The binder covered a mostly helical surface on its target, an Impact N-terminal domain-containing protein from Bacillota. Two helical stretches presented a mix of nonpolar and charged side chains, with a short loop and a bit of strand alongside.

The target sequence: MYRLKEDTMAELEIKKSRFLCYLHKSFSEADAKEFIQQIKKLHPNARHHCYAFIIGEQNELQRSNDDGEPQGTAGVPMLECLANRQMQDTVAVTVRYFGGIKLGAGGLIRAYSKSVSNALDQAVITQKQKRLVYSMTFSYELIGKLDHYFRQNEVTVLDKDYGEQVTYLWMCKEPLDADMAEITNGRFLPEFIEERIVDVEV

The starting design, a 74-residue minibinder: NLAYRFLAFLAAVAGVPVEAITNGEFVPTKEQIEEAVEAYSDIYDKKEFLEKLKKAAKEVNLEKFLEKVKEVEQ

Backbone model:
């Protein structure tokens, strides 16, 4: 499942009509509705502010609306695009300005779905990934070696505690036990603390 | 839910309310089903879309519609 990193807008022109799709990360229906109202206020002269959203850890809240377009031509294509792209906690609002050439029902379906896919193609997308959190207590003389190792291997050090011995907490993709054994000459070993879910740009 | 979403596409293509299809009052033509396949081609290929339509037809007990979908599949 994927999420937006940040709000995104993209424009698409089809047969002189302009389609402006706004993407917003949202964790509640109330926030989604507030965003939709914000876009309506931004485009008060547009006749159609069509939307779809998928919200919830299990995608349990799914809504769409055609906002005056023919039934089934806007909101449902937008919702299906979000679902097919495996988007989570995402609101899409597409505003249409008519360009003088009618698209027909099939044309509108394609245009609204494409407005969302076009915006998603331009968005910064994140994916949930598993990380491992470890702790290790070690002697002060190893600080330099370990700081160098973690820097070179881009390991995220979450916390450093300087007591009688040094304790680091870090987050990694894979266990570092073999490397820690080598660096510490087998004197100190990592302790597994937990698995953690993080959002990583893809 | 899913069945409703695909039947709404056909209703839009046919220019009827979706309820006309779900109640069995209107059966989309082969040409209307093919138009919906084309309109949705950016998301699903023809085989995928027709499989979803057959599933929706069975879920709502639309036997005449199911037969039409099978005709388009041929």
């Amino acid at each position: 499942m994927y999420r937006l990193k940040e709000d995104t807008m993209a424009e698409l022109e089809i047969k002189k009509s302009r389609f402006l799709c706004y993407l917003h990360k949202s964790f509640s229906e109330a926030d989604a509705k507030e965003f939709i109202q914000q876009i309506k206020k931004l485009h008060p002269n547009a006749r159609h502010h069509c939307y779809a959203f998928i919200i919830g850890e299990q995608n349990e809240l799914q809504r769409s609306n055609d906002d005056g377009e023919p039934q089934g031509t806007a909101g449902v294509p937008m919702l299906e695009c979000l679902a097919n792209r495996q988007m989570q906690d995402t609101v899409a609002v597409t505003v249409r300005y008519f360009g003088g050439i009618k698209l027909g029902a099939g044309g509108l379906i394609r245009a609204y779905s494409k407005s969302v896919s076009n915006a998603l193609d331009q968005a910064v997308i994140t994916q949930k990934q598993k990380r491992l959190v470890y702790s290790m207590t070690f002697s002060y003389e190893l600080i330099g070696k370990l700081d160098h190792y973690f820097r070179q291997n881009e390991v995220t050090v979450l916390d450093k505690d300087y007591g009688e011995q040094v304790t680091y907490l870090w987050m990694c993709k894979e266990p570092l036990d073999a490397d820690m054994a080598e660096i510490t000459n087998g004197r100190f070993l990592p302790e597994f603390i937990e698995e953690r879910i993080v959002d990583v740009e893809v | 839910n899913l069945a409703y979403r695909f039947l709404a596409f056909l209703a839009a293509v046919a220019g009827v309310p979706v309820e006309a299809i779900t109640n069995g009052e209107f059966v989309p033509t082969k040409e209307q089903i093919e138009e919906a396949v084309e309109a949705y081609s950016d998301i699903y290929d023809k085989k995928e879309f027709l499989e979803k339509l057959k599933k929706a037809a069975k879920e709502v007990n639309l036997e005449k519609f199911l037969e039409k979908v099978k005709e388009v599949e041929q």

One of those target stretches ran from Val76 to Asn84, the other from Ala105 to Ser117, and the binder met them mainly with its first and third helices. All the structures and binding outcomes here were computed, and none was measured. Each variant was made from the best design so far and compared with it.

## Variant 1: V18E/A39V

The binder's Val18, in helix 2, only grazed target Gln71, while Ala39, in helix 3, rested against target Gly106 and Ile109. The prediction for V18E/A39V: a far worse binder. No reliable bound pose emerged. A branched valine may have crowded the target backbone at Gly106, though the two mutations were not tested separately.

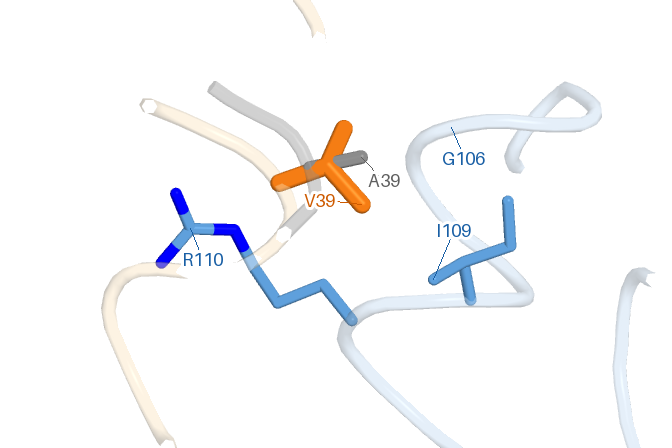
A39V near Gly106, Ile109 and Arg110, with the old side chain in gray, the new one in orange and the target's residues in blue. Only one of the repeated predictions is pictured each time, with dashes for its possible hydrogen bonds; the description keeps to bonds found in a majority of the models.

## Variant 2: I43S

Ile43, in the binder's helix 3, lay against target Glu80, Cys81, Asn84 and Ser113. In terms of predicted binding, I43S was superior to the starting design, and it was kept.

The small serine touched only Asn84, and binder Arg5 lost its contacts with target Gln62, Val76 and Leu79. However, binder Glu35 now met target Gly106 and hydrogen-bonded to its backbone, so the binder may have settled a little differently.

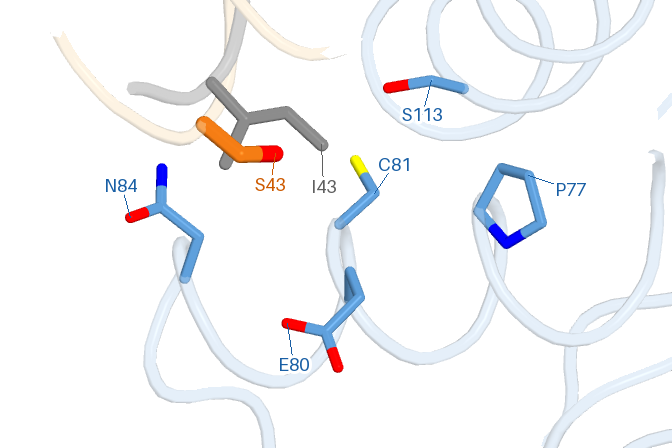
I43S among target Glu80, Cys81, Asn84 and Ser113.

## Variant 3: V13L

Val13, in the binder's helix 1, just brushed target Ala105 and Ile109. In two words, the forecast for V13L was far worse. The binder could not be placed with confidence, perhaps because the longer leucine did not fit this version of the interface.

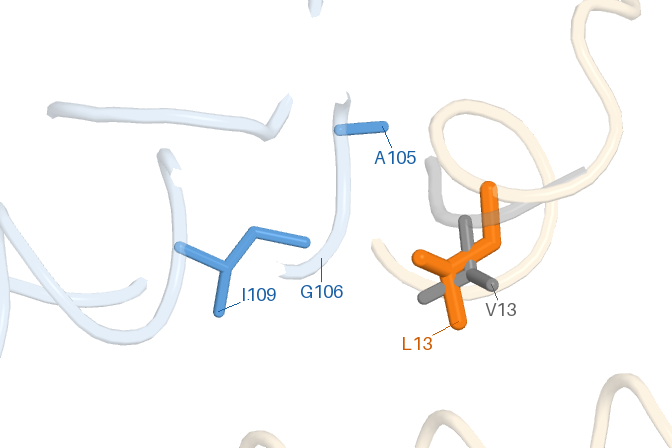
V13L beside target Ala105, Gly106 and Ile109.

## Variant 4: A8L

The binder's Ala8, also in helix 1, had no lasting contact with the target. With A8L, modelled binding deteriorated sharply. Leucine found no steady partner either, and binder Ala39 lost touch with target Gly106. The added bulk may have disturbed how the binder's helices sat together.

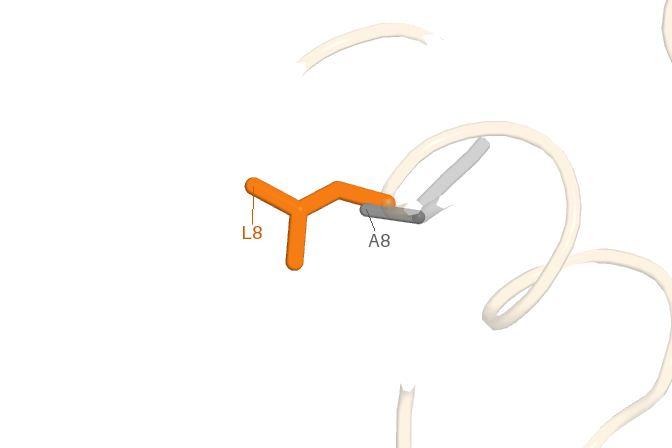
A8L, with no target residue close enough to draw.

## Variant 5: E48Q

Glu48 sat in the binder's helix 4, without a consistent target contact. Checked in silico, E48Q looked like a major downgrade. Swapping a negative charge for a neutral amide left no trustworthy pose, a result the contacts did not explain.

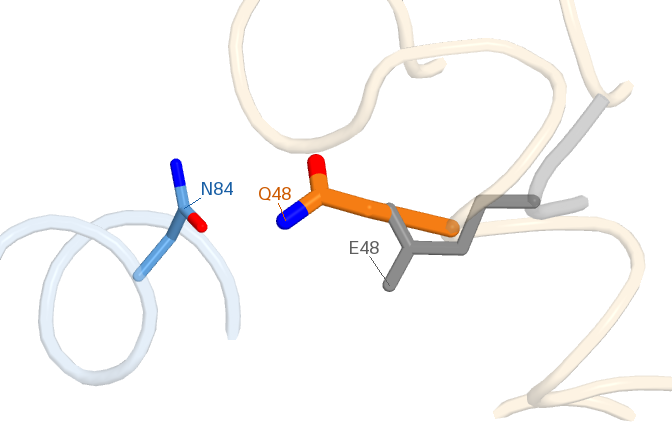
E48Q with target Asn84.

## Variant 6: D42E/S43I

In helix 3 of the I43S design, Asp42 formed a salt bridge with target Lys114, and Ser43 touched target Asn84. Introducing D42E/S43I raised the predicted affinity, making this the best design so far.

Glu42 lay along target Ser113, Lys114 and Ser117, hydrogen-bonding to the last. Ile43 recovered its original contacts, while binder Glu35 lost its hydrogen bond to target Gly106. Because S43I undid the earlier mutation, only D42E separated this design from the start. The gain over the start therefore pointed to glutamate, probably through its longer reach.

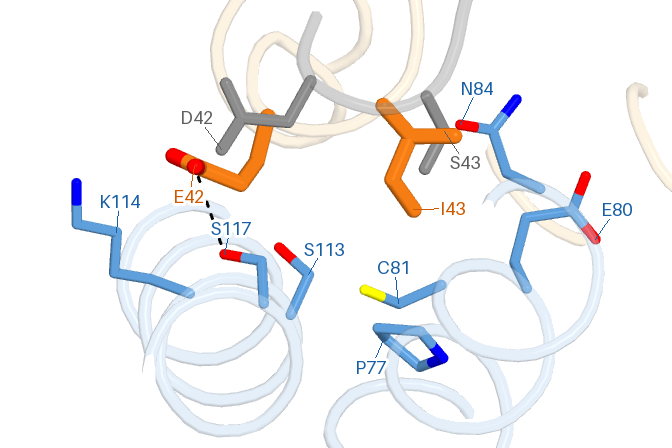
D42E/S43I facing target Glu80, Cys81, Asn84, Ser113, Lys114 and Ser117.

## Variant 7: R5H/A39Y

The binder's Arg5, in helix 1, made a salt bridge with target Glu80, and Ala39 still nestled against target Gly106 and Ile109. The computed verdict on R5H/A39Y: a much worse binder. No convincing complex formed. Histidine is short and mostly uncharged, and tyrosine is far bulkier than alanine, so either could have been responsible.

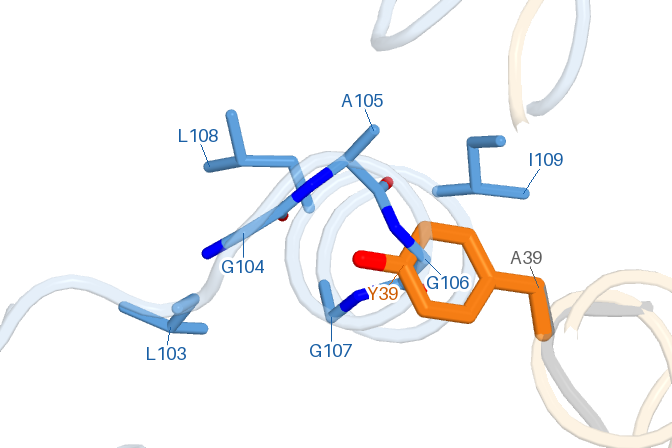
A39Y, laid onto the earlier design's pose, against the target stretch from Leu103 to Ile109.

## Variant 8: F9H/A39H

Phe9, in the binder's helix 1, leaned on target Val76 and Glu80, and Ala39 on target Gly106 and Ile109. For expected binding, F9H/A39H was far inferior to the best design so far. Its placement on the target was uncertain. Putting polar rings at two nonpolar positions may have been costly, especially where only a methyl group had been.

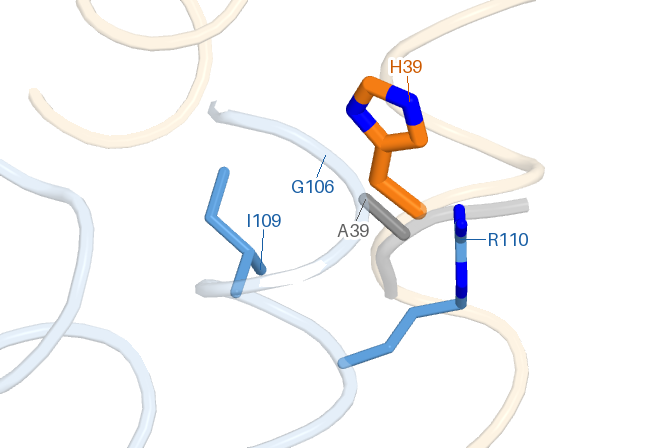
A39H next to target Gly106, Ile109 and Arg110.

## Variant 9: A39K/I43V

Both mutations fell in the binder's helix 3, where Ala39 met target Gly106 and Ile109, and Ile43 met target Glu80, Cys81, Asn84 and Ser113. Summed up briefly, the prediction for A39K/I43V was much worse. Again there was no dependable pose. Every replacement of Ala39 had ended this way, suggesting a tight space, although each came with a second mutation.

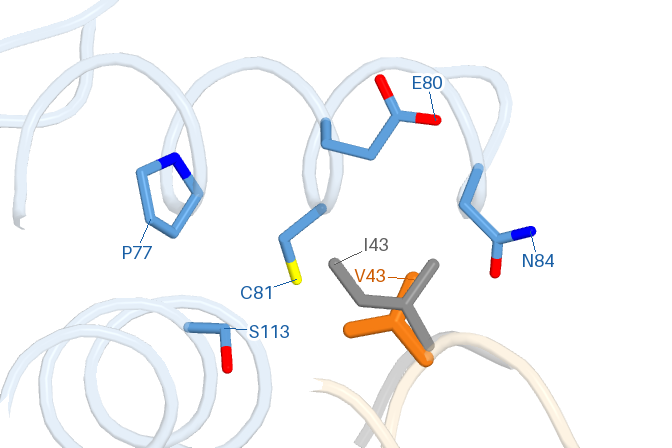
I43V, laid onto the earlier design's pose, near target Glu80, Cys81, Asn84 and Ser113.

## Variant 10: F9V

The ring of binder Phe9 rested on target Val76 and Glu80. With F9V, predicted binding improved, and the mutation was carried forward with D42E.

Valine touched target Ile109 instead. Binder Arg5 regained its hydrogen bond to target Gln62 and its contacts with Val76 and Leu79, although binder Glu38 lost its salt bridge to target Arg110. A smaller nonpolar side chain may have let helix 1 sit more snugly.

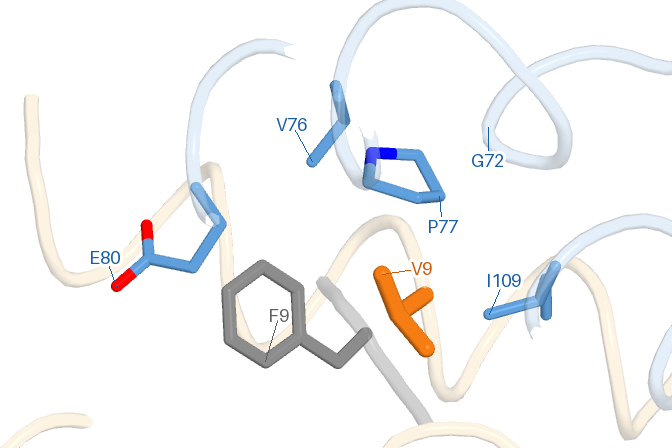
F9V among target Val76, Pro77, Glu80 and Ile109.

## Variant 11: V9E

The binder's new Val9 sat against target Ile109. Assessed computationally, V9E looked like a steep downgrade. Glutamate touched target Val76 instead. Binder Arg5 came away from target Leu79, and binder Tyr40 from target Glu80, though the salt bridge from binder Glu38 to target Arg110 returned. A negative charge probably suited neither this nonpolar patch nor the nearby Glu80.

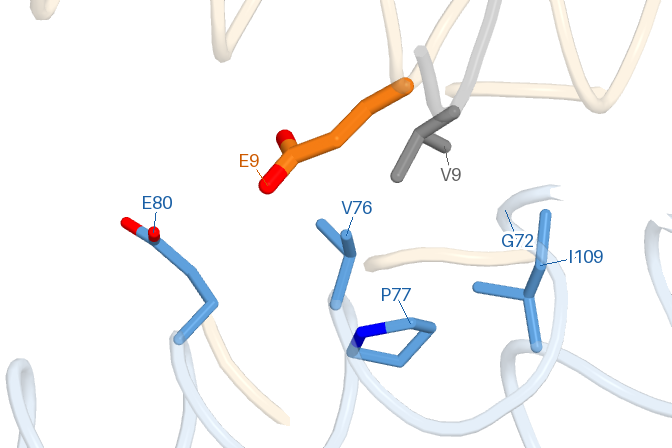
V9E among target Val76, Pro77, Glu80 and Ile109.

## Variant 12: P17E

Pro17 lay in a binder loop with no regular target partner. Introducing P17E left the modelled affinity about the same, and it was not adopted. The glutamate only skimmed target Gln71, presumably too lightly to matter.

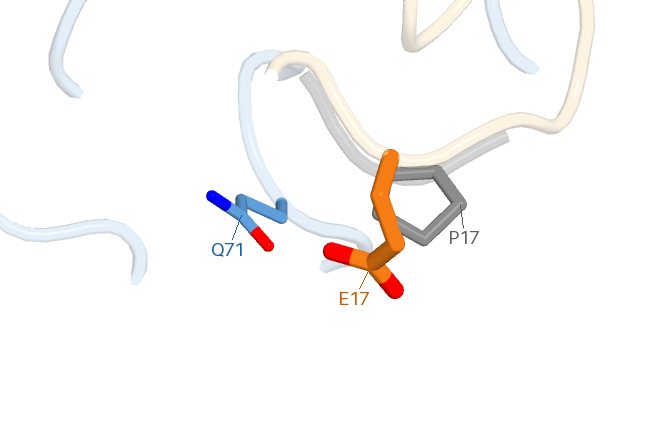
P17E near target Gln71.

## Variant 13: R5H

Binder Arg5 hydrogen-bonded to target Gln62, lay across Val76 and Leu79, and formed a salt bridge with Glu80. The prediction for R5H alone: a far worse binder.

Histidine still touched Val76 and hydrogen-bonded to Glu80, but the salt bridge and the other contacts disappeared. Binder Val9 and Tyr44 also lost their packing against target Ile109 and Glu80, respectively. Arginine seemed to supply a combination of length and charge that histidine could not match.

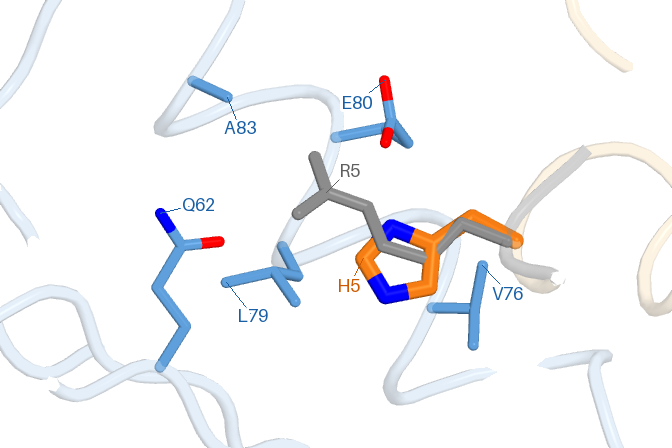
R5H with target Gln62, Val76, Leu79 and Glu80.

## Variant 14: V13L/Y40M

Binder Val13 scarcely reached target Ala105 and Ile109, while Tyr40, in helix 3, covered target Pro77, Glu80 and Ile109. In computed binding, V13L/Y40M was roughly on par with the best design so far, which stayed in place.

Leucine made fuller contact with Ala105 and Ile109, methionine kept Glu80 and Ile109 but lost Pro77, and binder Glu38 again paired with target Arg110. V13L had fared badly before, so Y40M or the intervening mutations may have made room for it.

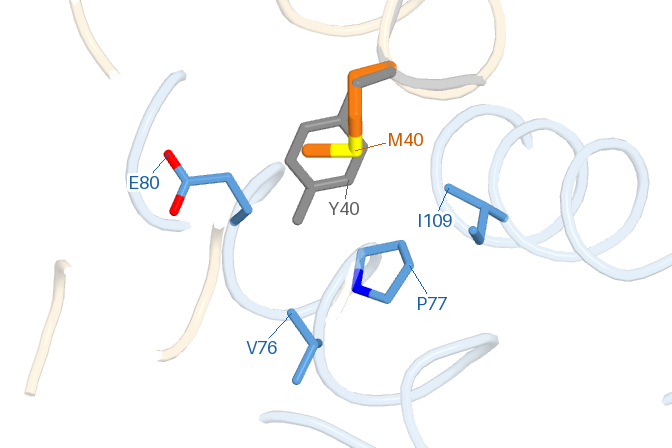
Y40M against target Val76, Pro77, Glu80 and Ile109.

## Variant 15: L2P/D45T

Neither Leu2, at the start of the binder's helix 1, nor Asp45, in a binder loop, consistently touched the target. Checked in silico, L2P/D45T looked like a wash and was set aside. The new residues made no steady contacts either. Proline often disrupts helices, but was probably tolerated here because it fell in the first turn.

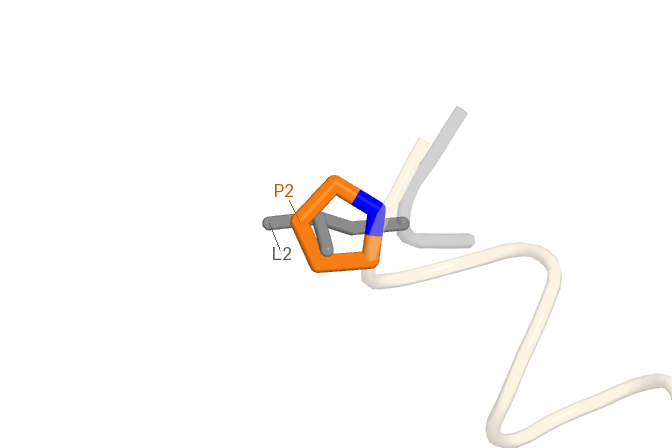
L2P, with no target residue near enough to show.

## What this target wants

The best design overall carried F9V/D42E. It was predicted to bind far better than the start, with a confidently modelled interface.

Its sequence: NLAYRFLAVLAAVAGVPVEAITNGEFVPTKEQIEEAVEAYSEIYDKKEFLEKLKKAAKEVNLEKFLEKVKEVEQ

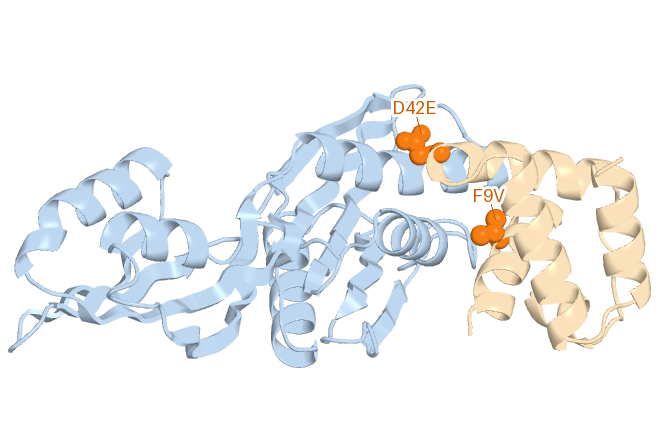
The whole final complex, with the target in pale blue, the binder in pale orange and the side chains changed by F9V/D42E as orange spheres.

On the binder's helix 1, the predictions favored a long, positive Arg5, spanning target Val76 and Leu79 while engaging Gln62 and Glu80. At position 9 they preferred a compact, nonpolar valine against target Ile109. Binder Phe6 and Ala12 added contacts with target Glu80 and Gly72, respectively, but were never varied.

On helix 3, they favored glutamate over aspartate at position 42, beside target Lys114, and apparently a small Ala39 against target Gly106 and Ile109. Binder Tyr40, Ile43 and the loop residue Tyr44 gathered around target Glu80. There was some latitude here: methionine was tolerated at 40 alongside V13L, and serine beat isoleucine at 43 when Asp42 was present.

The predictions argued against histidine at binder position 5, a negative charge at 9, leucine's bulk at 8 and, less certainly, anything larger than alanine at 39. They also favored keeping Glu48 over glutamine, a reminder that a residue without a steady target contact is not always free to change.